User: The target is 50S ribosomal protein L7 from Lactobacillus, and the binder is a nanobody.
Target sequence: MHNRKKIINFLGLIQRAGKIVSGTDLVVSSIKTGKVKLVIIASDLSKATRQEIEALAQKKGLPIIDEFSELEISQAIGKTRKVLAVSDLGFSKAIQKKLNEGV
Starting nanobody, numbered sequentially along the chain: QVQLQESGGGLVQAGGSLRLSCAASGNPLSRYSKGWYRQAPGKEREFVAAITRSGHTNYADSVKGRFTISRDNAKNTVYLQMNSLKPEDTAVYYCASQGPLYWGQGTQVTVSS

Predicted complex (target, then binder):
Amino acid sequence: MHNRKKIINFLGLIQRAGKIVSGTDLVVSSIKTGKVKLVIIASDLSKATRQEIEALAQKKGLPIIDEFSELEISQAIGKTRKVLAVSDLGFSKAIQKKLNEGV
Amino acid sequence: QVQLQESGGGLVQAGGSLRLSCAASGNPLSRYSKGWYRQAPGKEREFVAAITRSGHTNYADSVKGRFTISRDNAKNTVYLQMNSLKPEDTAVYYCASQGPLYWGQGTQVTVSS
Repeated sequence: MHNRKKIINFLGLIQRAGKIVSGTDLVVSSIKTGKVKLVIIASDLSKATRQEIEALAQKKGLPIIDEFSELEISQAIGKTRKVLAVSDLGFSKAIQKKLNEGV
Repeated sequence: QVQLQESGGGLVQAGGSLRLSCAASGNPLSRYSKGWYRQAPGKEREFVAAITRSGHTNYADSVKGRFTISRDNAKNTVYLQMNSLKPEDTAVYYCASQGPLYWGQGTQVTVSS
């Protein structure tokens, strides 16, 4: 619980740094071209869309974070979005570290 | 802490079969997808198969019809049944979890002709 706000605020920072790709179509194309270092999908995303994104991310061996609702993701980046991708390896590792600190 | 432990690798003749296991601790199959990846010497690690927390499976084209991923949620263990093995399948096979990304230490599979 306490790390959720830290991660949400960190997503906002990453967005301001220009290292977030958002929206299903753009995230899908970015995964395919190898630009993505971490995928975030809303916890309330439809089953079909989730399976499509998961399959692509799995093929590329990417971390998949699905603990945040569409509302939380959208508030973090200031846009209504269900799917995000982080395009920077350092930020990807930092998100994963913050998730592990909450355990 | 999260640990992924692979087992079941070994030496096998072409055309033979092996079953790999990946026991997960601290990382339940009911919450996190698991996958198998492999790396031959001098090559990049490549995707082999994955199973989602809902049980949906995906396979690399090179293994479809020969390999089957499965799981036992009660044992928190994922399996890879490998049939009709070819020398090209020779690699270290890694189990991975795909929330925060965790990798096992790998198990060697060697297929001799």
The structures and the binding changes alike come from a computational model scoring predicted interfaces, not from measurements. True or false: threonine 52 to lysine in CDR2, with glycine 99 to alanine in CDR3, strengthens binding to the target.

Advisor: False; binding is predicted to get much weaker, and the baseline stays as it is. Thr52 only grazes the target's Glu54 and Gln58, while Gly99 lies lightly against Pro63, Ile64 and Ile65. With both mutations, the model no longer settles on a reliable binding pose. Bulk added at two snug places may be the trouble, but the pair can't be separated.

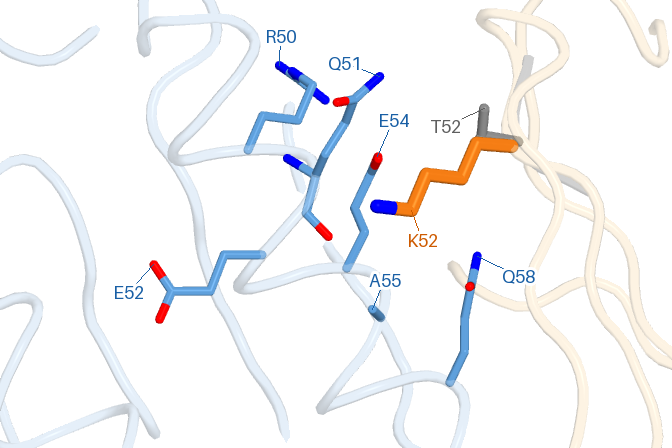
Threonine 52 to lysine laid onto the earlier design's pose, near the target's Arg50, Glu54 and Gln58, with the old side chain gray, the new one orange and target residues blue. These views use one predicted model apiece and draw its polar contacts as dashes; the text follows the consensus of the predictions, so the two can differ.

User: Is the variant with glycine 99 to valine and leucine 101 to phenylalanine, both in CDR3, an improvement over the baseline?

Advisor: No, it's predicted to be a large step backward. Val99 gains packing on the target's Pro63 and Leu99, but Phe101 trades Leu101's packing on Pro63 for Gly61, keeping its backbone hydrogen bond to Gln96. The loop shifts, and the binder's Gln98 loses both its packing on Gln58 and a backbone-to-backbone hydrogen bond with Ile64. The extra bulk probably displaces the loop, though either mutation could be responsible.

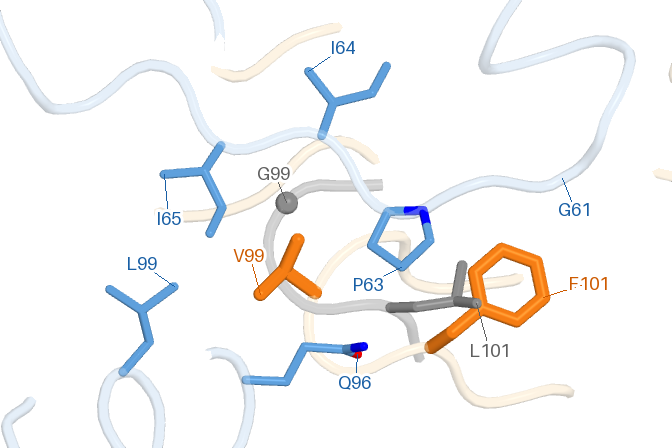
Glycine 99 to valine and leucine 101 to phenylalanine, beside the target's Gly61, Pro63, Ile64 and Leu99.

User: Does pairing alanine 50 to threonine with serine 54 to glutamate, both in CDR2, compromise recognition of the target?

Advisor: Yes, recognition is predicted to be compromised, plainly though not drastically. Thr50 still packs on the target's Gln58, as Ala50 does. Ser54 brushes Gln51, whereas Glu54 finds no lasting partner. Elsewhere, the binder's Arg31 loses its salt bridge with the target's Glu67, and Gln98 loses its packing on Gln58. Those losses fit the weaker result, but don't show which mutation causes it. The baseline stands.

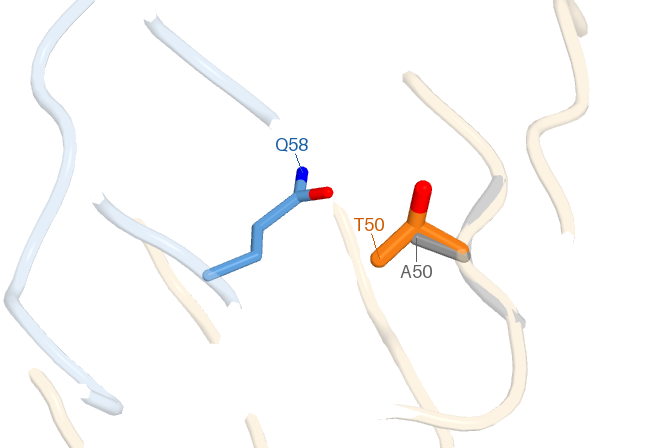
Alanine 50 to threonine, with the old binder laid onto the new pose, at the target's Gln58.

User: Is asparagine 58 to serine in CDR2, together with proline 100 to glutamine in CDR3, an upgrade over the baseline?

Advisor: No, it's a marked downgrade by prediction. Asn58 packs on the target's Ala55 and hydrogen-bonds to Gln58; Pro100 packs on Leu99. The double mutant yields no trustworthy pose. Serine is shorter than asparagine, and glutamine puts a polar chain where proline meets a greasy residue, so either change could plausibly hurt. The baseline is unchanged.

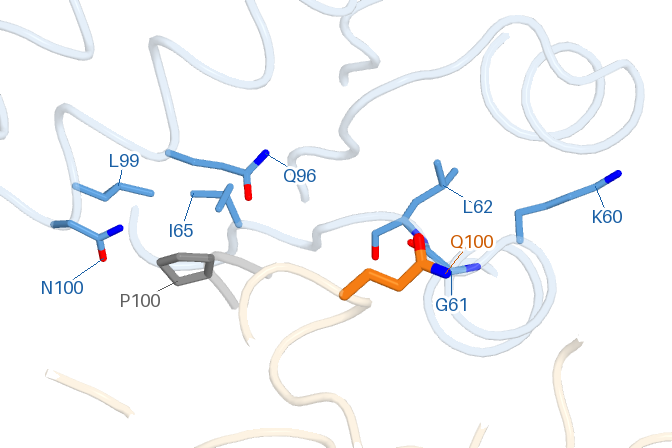
Proline 100 to glutamine laid onto the earlier design's pose, near the target's Gly61, Leu62, Gln96 and Leu99.

User: True or false: serine 33 to glutamine in CDR1, plus leucine 101 to isoleucine in CDR3, strengthens binding to the target.

Advisor: False; the model expects much weaker binding and loses confidence in the pose. Ser33 lightly touches the target's Glu54 and Gln58, and Leu101 packs on Pro63. Isoleucine is as hydrophobic as leucine, so if position 101 contributes to the loss, side-chain shape probably matters there too. The longer glutamine may equally be at fault. Neither mutation is kept.

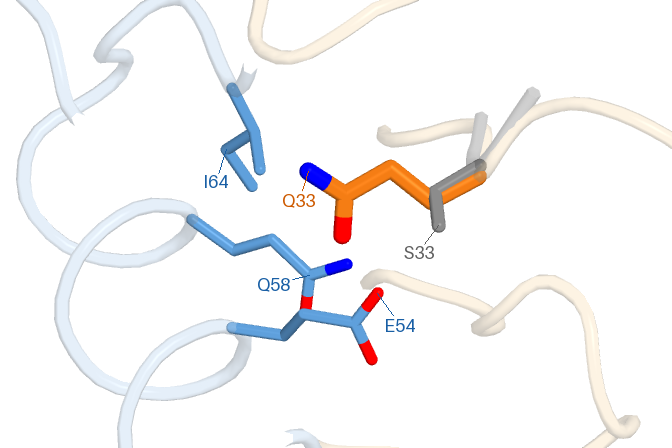
Serine 33 to glutamine laid onto the earlier design's pose, near the target's Glu54, Gln58 and Ile64.

User: Is the arginine 53 to alanine variant, a single mutation in CDR2, an improvement over the baseline?

Advisor: Yes, a clear improvement in the predictions, and it becomes the new baseline. Arg53 forms a salt bridge with the target's Asp66 but also sits near Arg50, another positive charge. Ala53 makes no steady contact at all. Relief from that repulsion may outweigh the lost salt bridge.

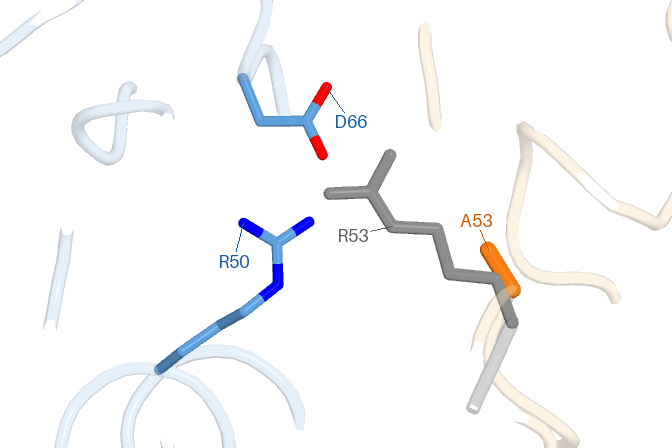
Arginine 53 to alanine, near the target's Arg50 and Asp66.

User: With Ala53 now in place, does alanine 50 to lysine, also in CDR2, compromise recognition of the target?

Advisor: Yes, recognition is predicted to be badly compromised. Ala50 packs closely on the target's Gln58; with Lys50 the model finds no dependable pose. This mutation stands alone, so the loss belongs to it. A long, charged chain probably doesn't fit where a small, neutral one sits. Ala50 stays in the baseline.

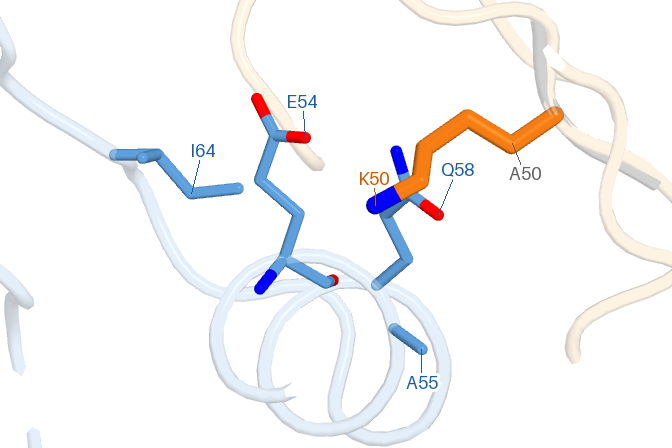
Alanine 50 to lysine laid onto the earlier design's pose, near the target's Glu54, Ala55, Gln58 and Ile64.

User: Is histidine 56 to tyrosine in CDR2, combined with proline 100 to lysine in CDR3, an upgrade over the baseline?

Advisor: No, it's predicted to be a steep downgrade. His56 packs on the target's Gln51 and Pro100 on Leu99, but the new pair leaves the modelled complex without a convincing pose. A charged lysine is a poor match for Leu99, which may contribute; tyrosine's share is unknown. The baseline holds.

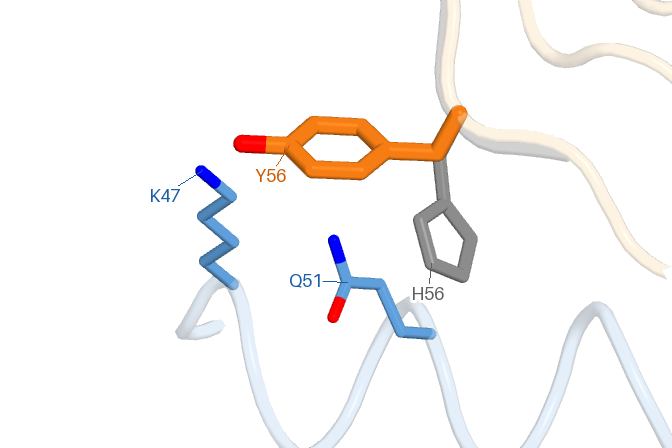
Histidine 56 to tyrosine laid onto the earlier design's pose, near the target's Lys47 and Gln51.

User: True or false: arginine 31 to lysine in CDR1 strengthens binding to the target.

Advisor: False; binding is predicted to get much weaker. Arg31 forms salt bridges with the target's Asp66 and Glu67, while Lys31 makes only slight contact with Glu67. The binder's Gly99 also loses its backbone pairing with Ile64, although Pro100 picks up packing on Gln96. Both side chains are positive, so charge alone doesn't seem to be enough here. Arg31 remains.

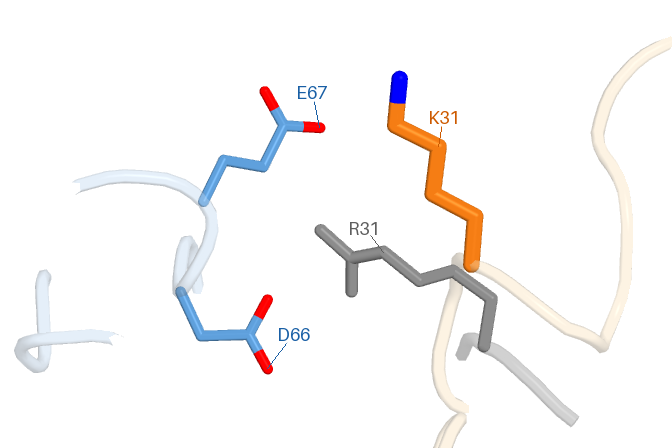
Arginine 31 to lysine, near the target's Asp66 and Glu67.

User: Is the variant with glutamine 98 to tyrosine and leucine 101 to serine, both in CDR3, an improvement over the baseline?

Advisor: No, it's a big step backward in the predictions. Gln98 packs on the target's Gln58, and hydrogen-bonds to the backbone of Leu62 and, through its own backbone, to Ile64. Leu101 packs on Pro63. With both replaced, no pose is credible. Serine gives up leucine's greasy bulk and tyrosine lacks glutamine's amide, but this candidate can't apportion the damage. Nothing carries forward.

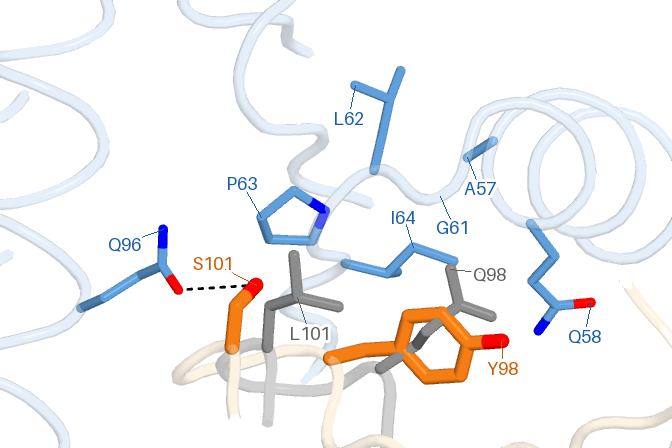
Glutamine 98 to tyrosine and leucine 101 to serine, near the target's Gln58, Leu62, Pro63 and Ile64.

User: Does glycine 99 to tryptophan in CDR3 compromise recognition of the target?

Advisor: Yes, severely, according to the model. Gly99 pairs backbone to backbone with the target's Ile64, and Trp99 leaves no pose the model trusts. As the only mutation, it carries the blame: a large aromatic ring probably crowds a spot where glycine lets the two chains come close. The baseline keeps Gly99.

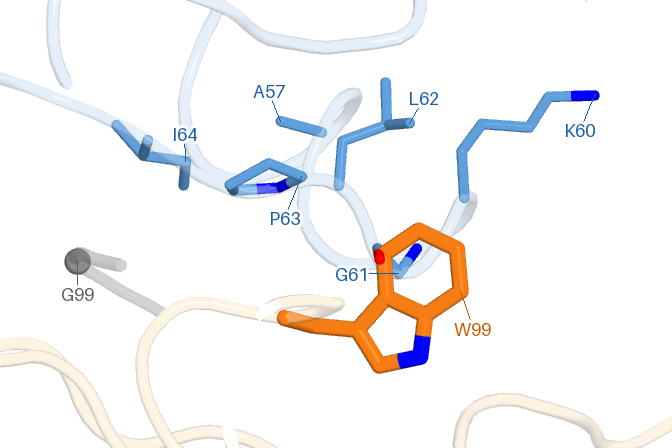
Glycine 99 to tryptophan laid onto the earlier design's pose, near the target's Gly61, Leu62, Pro63 and Ile64.

User: Is serine 54 to aspartate in CDR2, with proline 100 to alanine in CDR3, an upgrade over the baseline?

Advisor: Yes, it's a clear upgrade by prediction, and both mutations join the baseline. Ser54 has no steady contact, while Asp54 packs on the target's Lys47, its opposite in charge. Pro100 packs on Leu99; Ala100 instead packs on Gly61, Leu62 and Pro63 and pairs through its backbone with Leu62. The pose shifts, too: Tyr32 packs on Asp66, Ser33 hydrogen-bonds to Gln58, and Gln98 moves its side-chain hydrogen bond from Leu62's backbone to Ile64's. Credit can't be divided between the two.

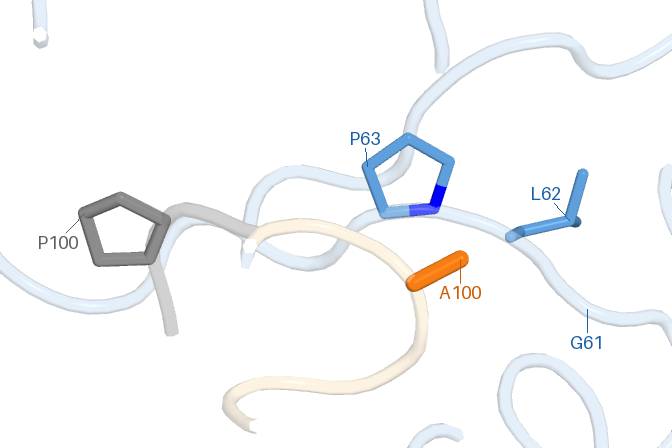
Proline 100 to alanine, with the old binder laid onto the new pose, near the target's Gly61, Leu62 and Pro63.

User: On this new baseline, true or false: arginine 31 to serine in CDR1 strengthens binding to the target.

Advisor: False; binding is predicted to get weaker, by a plain margin. In this pose Arg31 only skims the target's Arg50, and Ser31 does the same. The contacts therefore don't explain the drop. Arg31 stays.

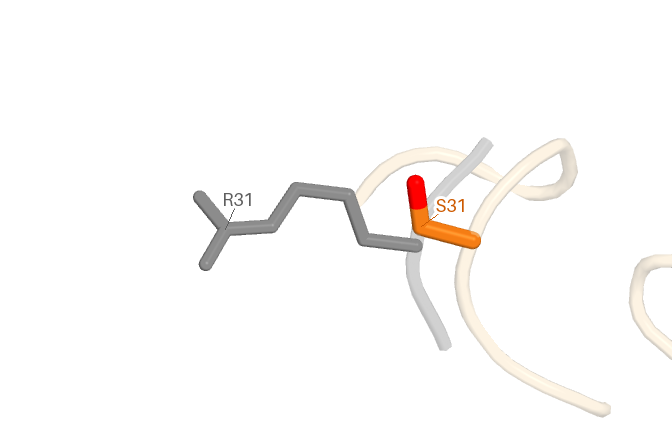
Arginine 31 to serine, with no target residue close enough to be drawn.

User: Is the variant with threonine 52 to serine and alanine 53 to arginine, both in CDR2, an improvement over the baseline?

Advisor: Yes, the predictions show a clear improvement, so both mutations are adopted. Ser52 touches the target's Glu54 as lightly as Thr52 does. Arg53 returns to a place near Arg50, now packing on it despite the like charge, where Ala53 touches nothing. Meanwhile, the binder's Asp54 gains a salt bridge with Arg50. That negative charge may offset the repulsion, making arginine more acceptable than before, but the serine's contribution isn't isolated.

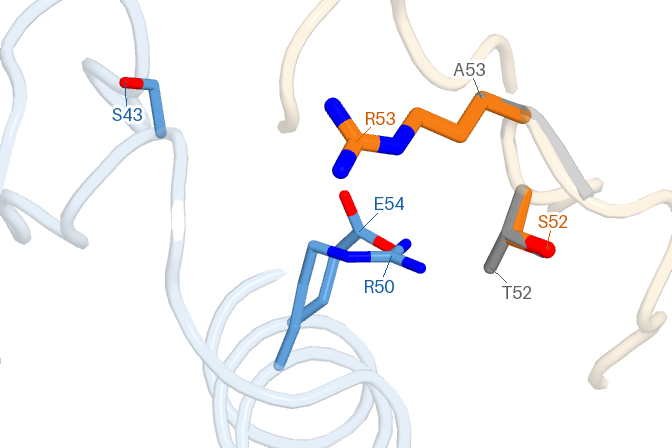
Alanine 53 to arginine and threonine 52 to serine, near the target's Ser43, Arg50 and Glu54.

User: With Ser52 and Arg53 in the baseline, does glutamine 98 to tyrosine in CDR3, on its own this time, compromise recognition of the target?

Advisor: Yes, the model predicts a heavy loss. Gln98 packs on the target's Ile64, hydrogen-bonds to its backbone and reaches Asp66 and Glu67, besides pairing backbone to backbone with Ile64. Tyr98 keeps only that last pairing. Arg53 gains a salt bridge with Asp66, but Tyr32 loses its packing there and Ser33 its hydrogen bond to Gln58. Tyrosine probably can't replace glutamine's polar contacts. Gln98 stays.

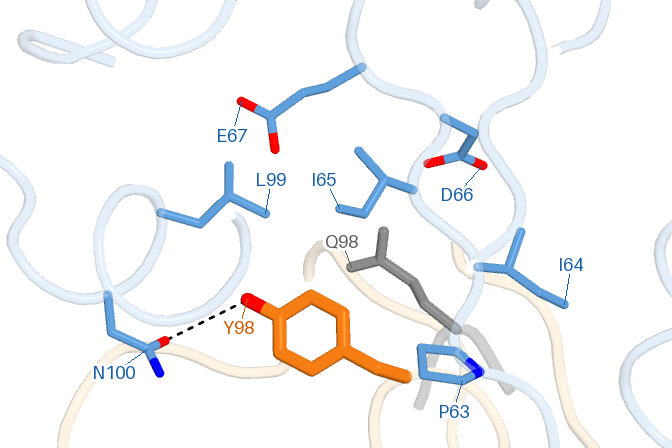
Glutamine 98 to tyrosine, near the target's Ile64, Asp66 and Glu67.

User: Is arginine 31 to asparagine in CDR1, with leucine 101 to tryptophan in CDR3, an upgrade over the baseline?

Advisor: No, it's a sharp downgrade in the predictions. Arg31 now holds the target's Asp66 by a salt bridge and a hydrogen bond to its backbone; Asn31, without the charge, holds nothing steadily. Trp101 keeps Leu101's packing on Pro63, Gln96 and Leu99, and adds Ile65 and a backbone hydrogen bond to Gln96. Those gains don't rescue the candidate. Losing Arg31's grip is a likely factor, though tryptophan may also do harm. The baseline is retained.

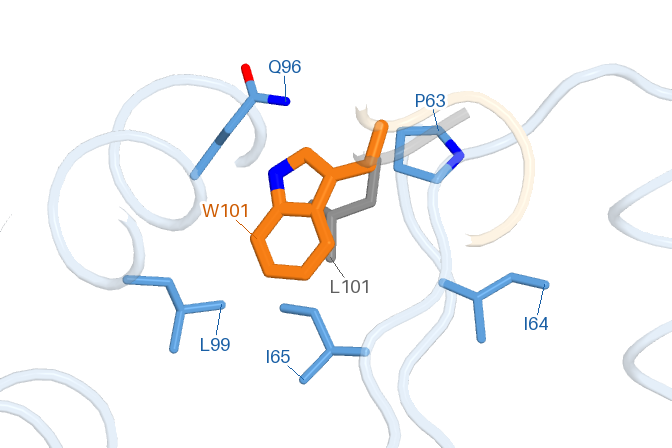
Leucine 101 to tryptophan, near the target's Pro63, Ile65, Gln96 and Leu99.

User: True or false: serine 33 to lysine in CDR1, plus leucine 101 to histidine in CDR3, strengthens binding to the target.

Advisor: False; binding is predicted to get much weaker, with no pose the model can stand behind. Ser33 hydrogen-bonds to the target's Gln58, and Leu101 packs on Pro63, Gln96 and Leu99. Histidine is more polar than leucine and lysine far longer than serine, so either could disrupt its site. The baseline survives intact.

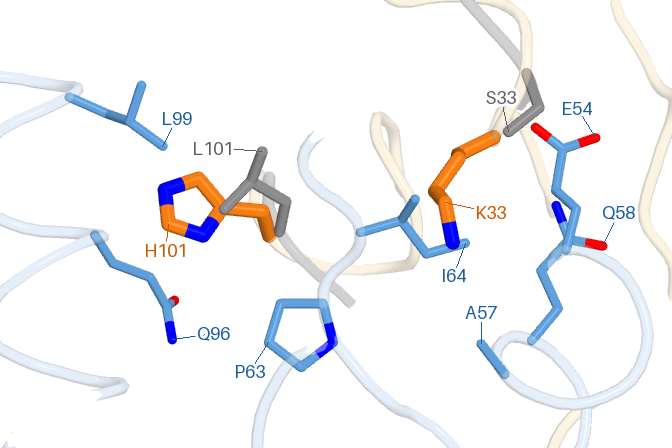
Leucine 101 to histidine and serine 33 to lysine laid onto the earlier design's pose, near the target's Gln58, Pro63, Gln96 and Leu99.

User: Which design is best overall, and what does this target want from a binder?

Advisor: The best is the baseline carrying Ser52, Arg53, Asp54 and Ala100, predicted to bind far better than the start. Arg53 matches the original residue, so three positions differ in the end.
Best design: QVQLQESGGGLVQAGGSLRLSCAASGNPLSRYSKGWYRQAPGKEREFVAAISRDGHTNYADSVKGRFTISRDNAKNTVYLQMNSLKPEDTAVYYCASQGALYWGQGTQVTVSS

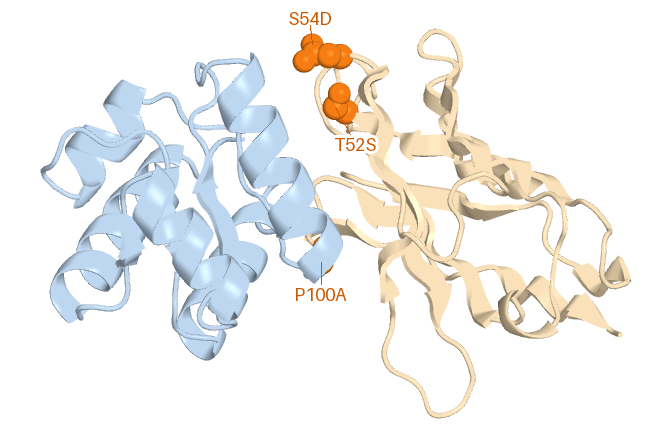
The whole final complex, with the target pale blue, the binder pale orange and the side chains that differ from the start as orange spheres.

In CDR3, the predictions favor Gln98 for its polar contacts around the target's Ile64, Asp66 and Glu67, and glycine at 99, where every larger residue tried comes out much worse, tryptophan even on its own. Position 100 seems to suit small, nonpolar alanine, while glutamine and lysine fail in pairs. Leu101 packs on Pro63, Gln96 and Leu99; no replacement succeeds, greasy or polar, though each is tested alongside another mutation.

In CDR1, arginine is favored at 31, facing the acidic Asp66 and Glu67: lysine and serine each lose on their own. Ser33 is best left small, with the caveat that its replacements are tested only in pairs.

In CDR2, keep position 50 small and avoid lysine there. Aspartate at 54 suits the basic Lys47 and Arg50, whereas the longer glutamate appears only in a losing pair. Position 53 depends on its surroundings: alanine beats arginine at first, yet arginine returns in a winning pair once Asp54 is present. His56 and Asn58 make useful-looking contacts, but their replacements are never isolated. Above all, the predictions warn against bulk where the chains run close, and against giving up a well-placed polar or charged contact.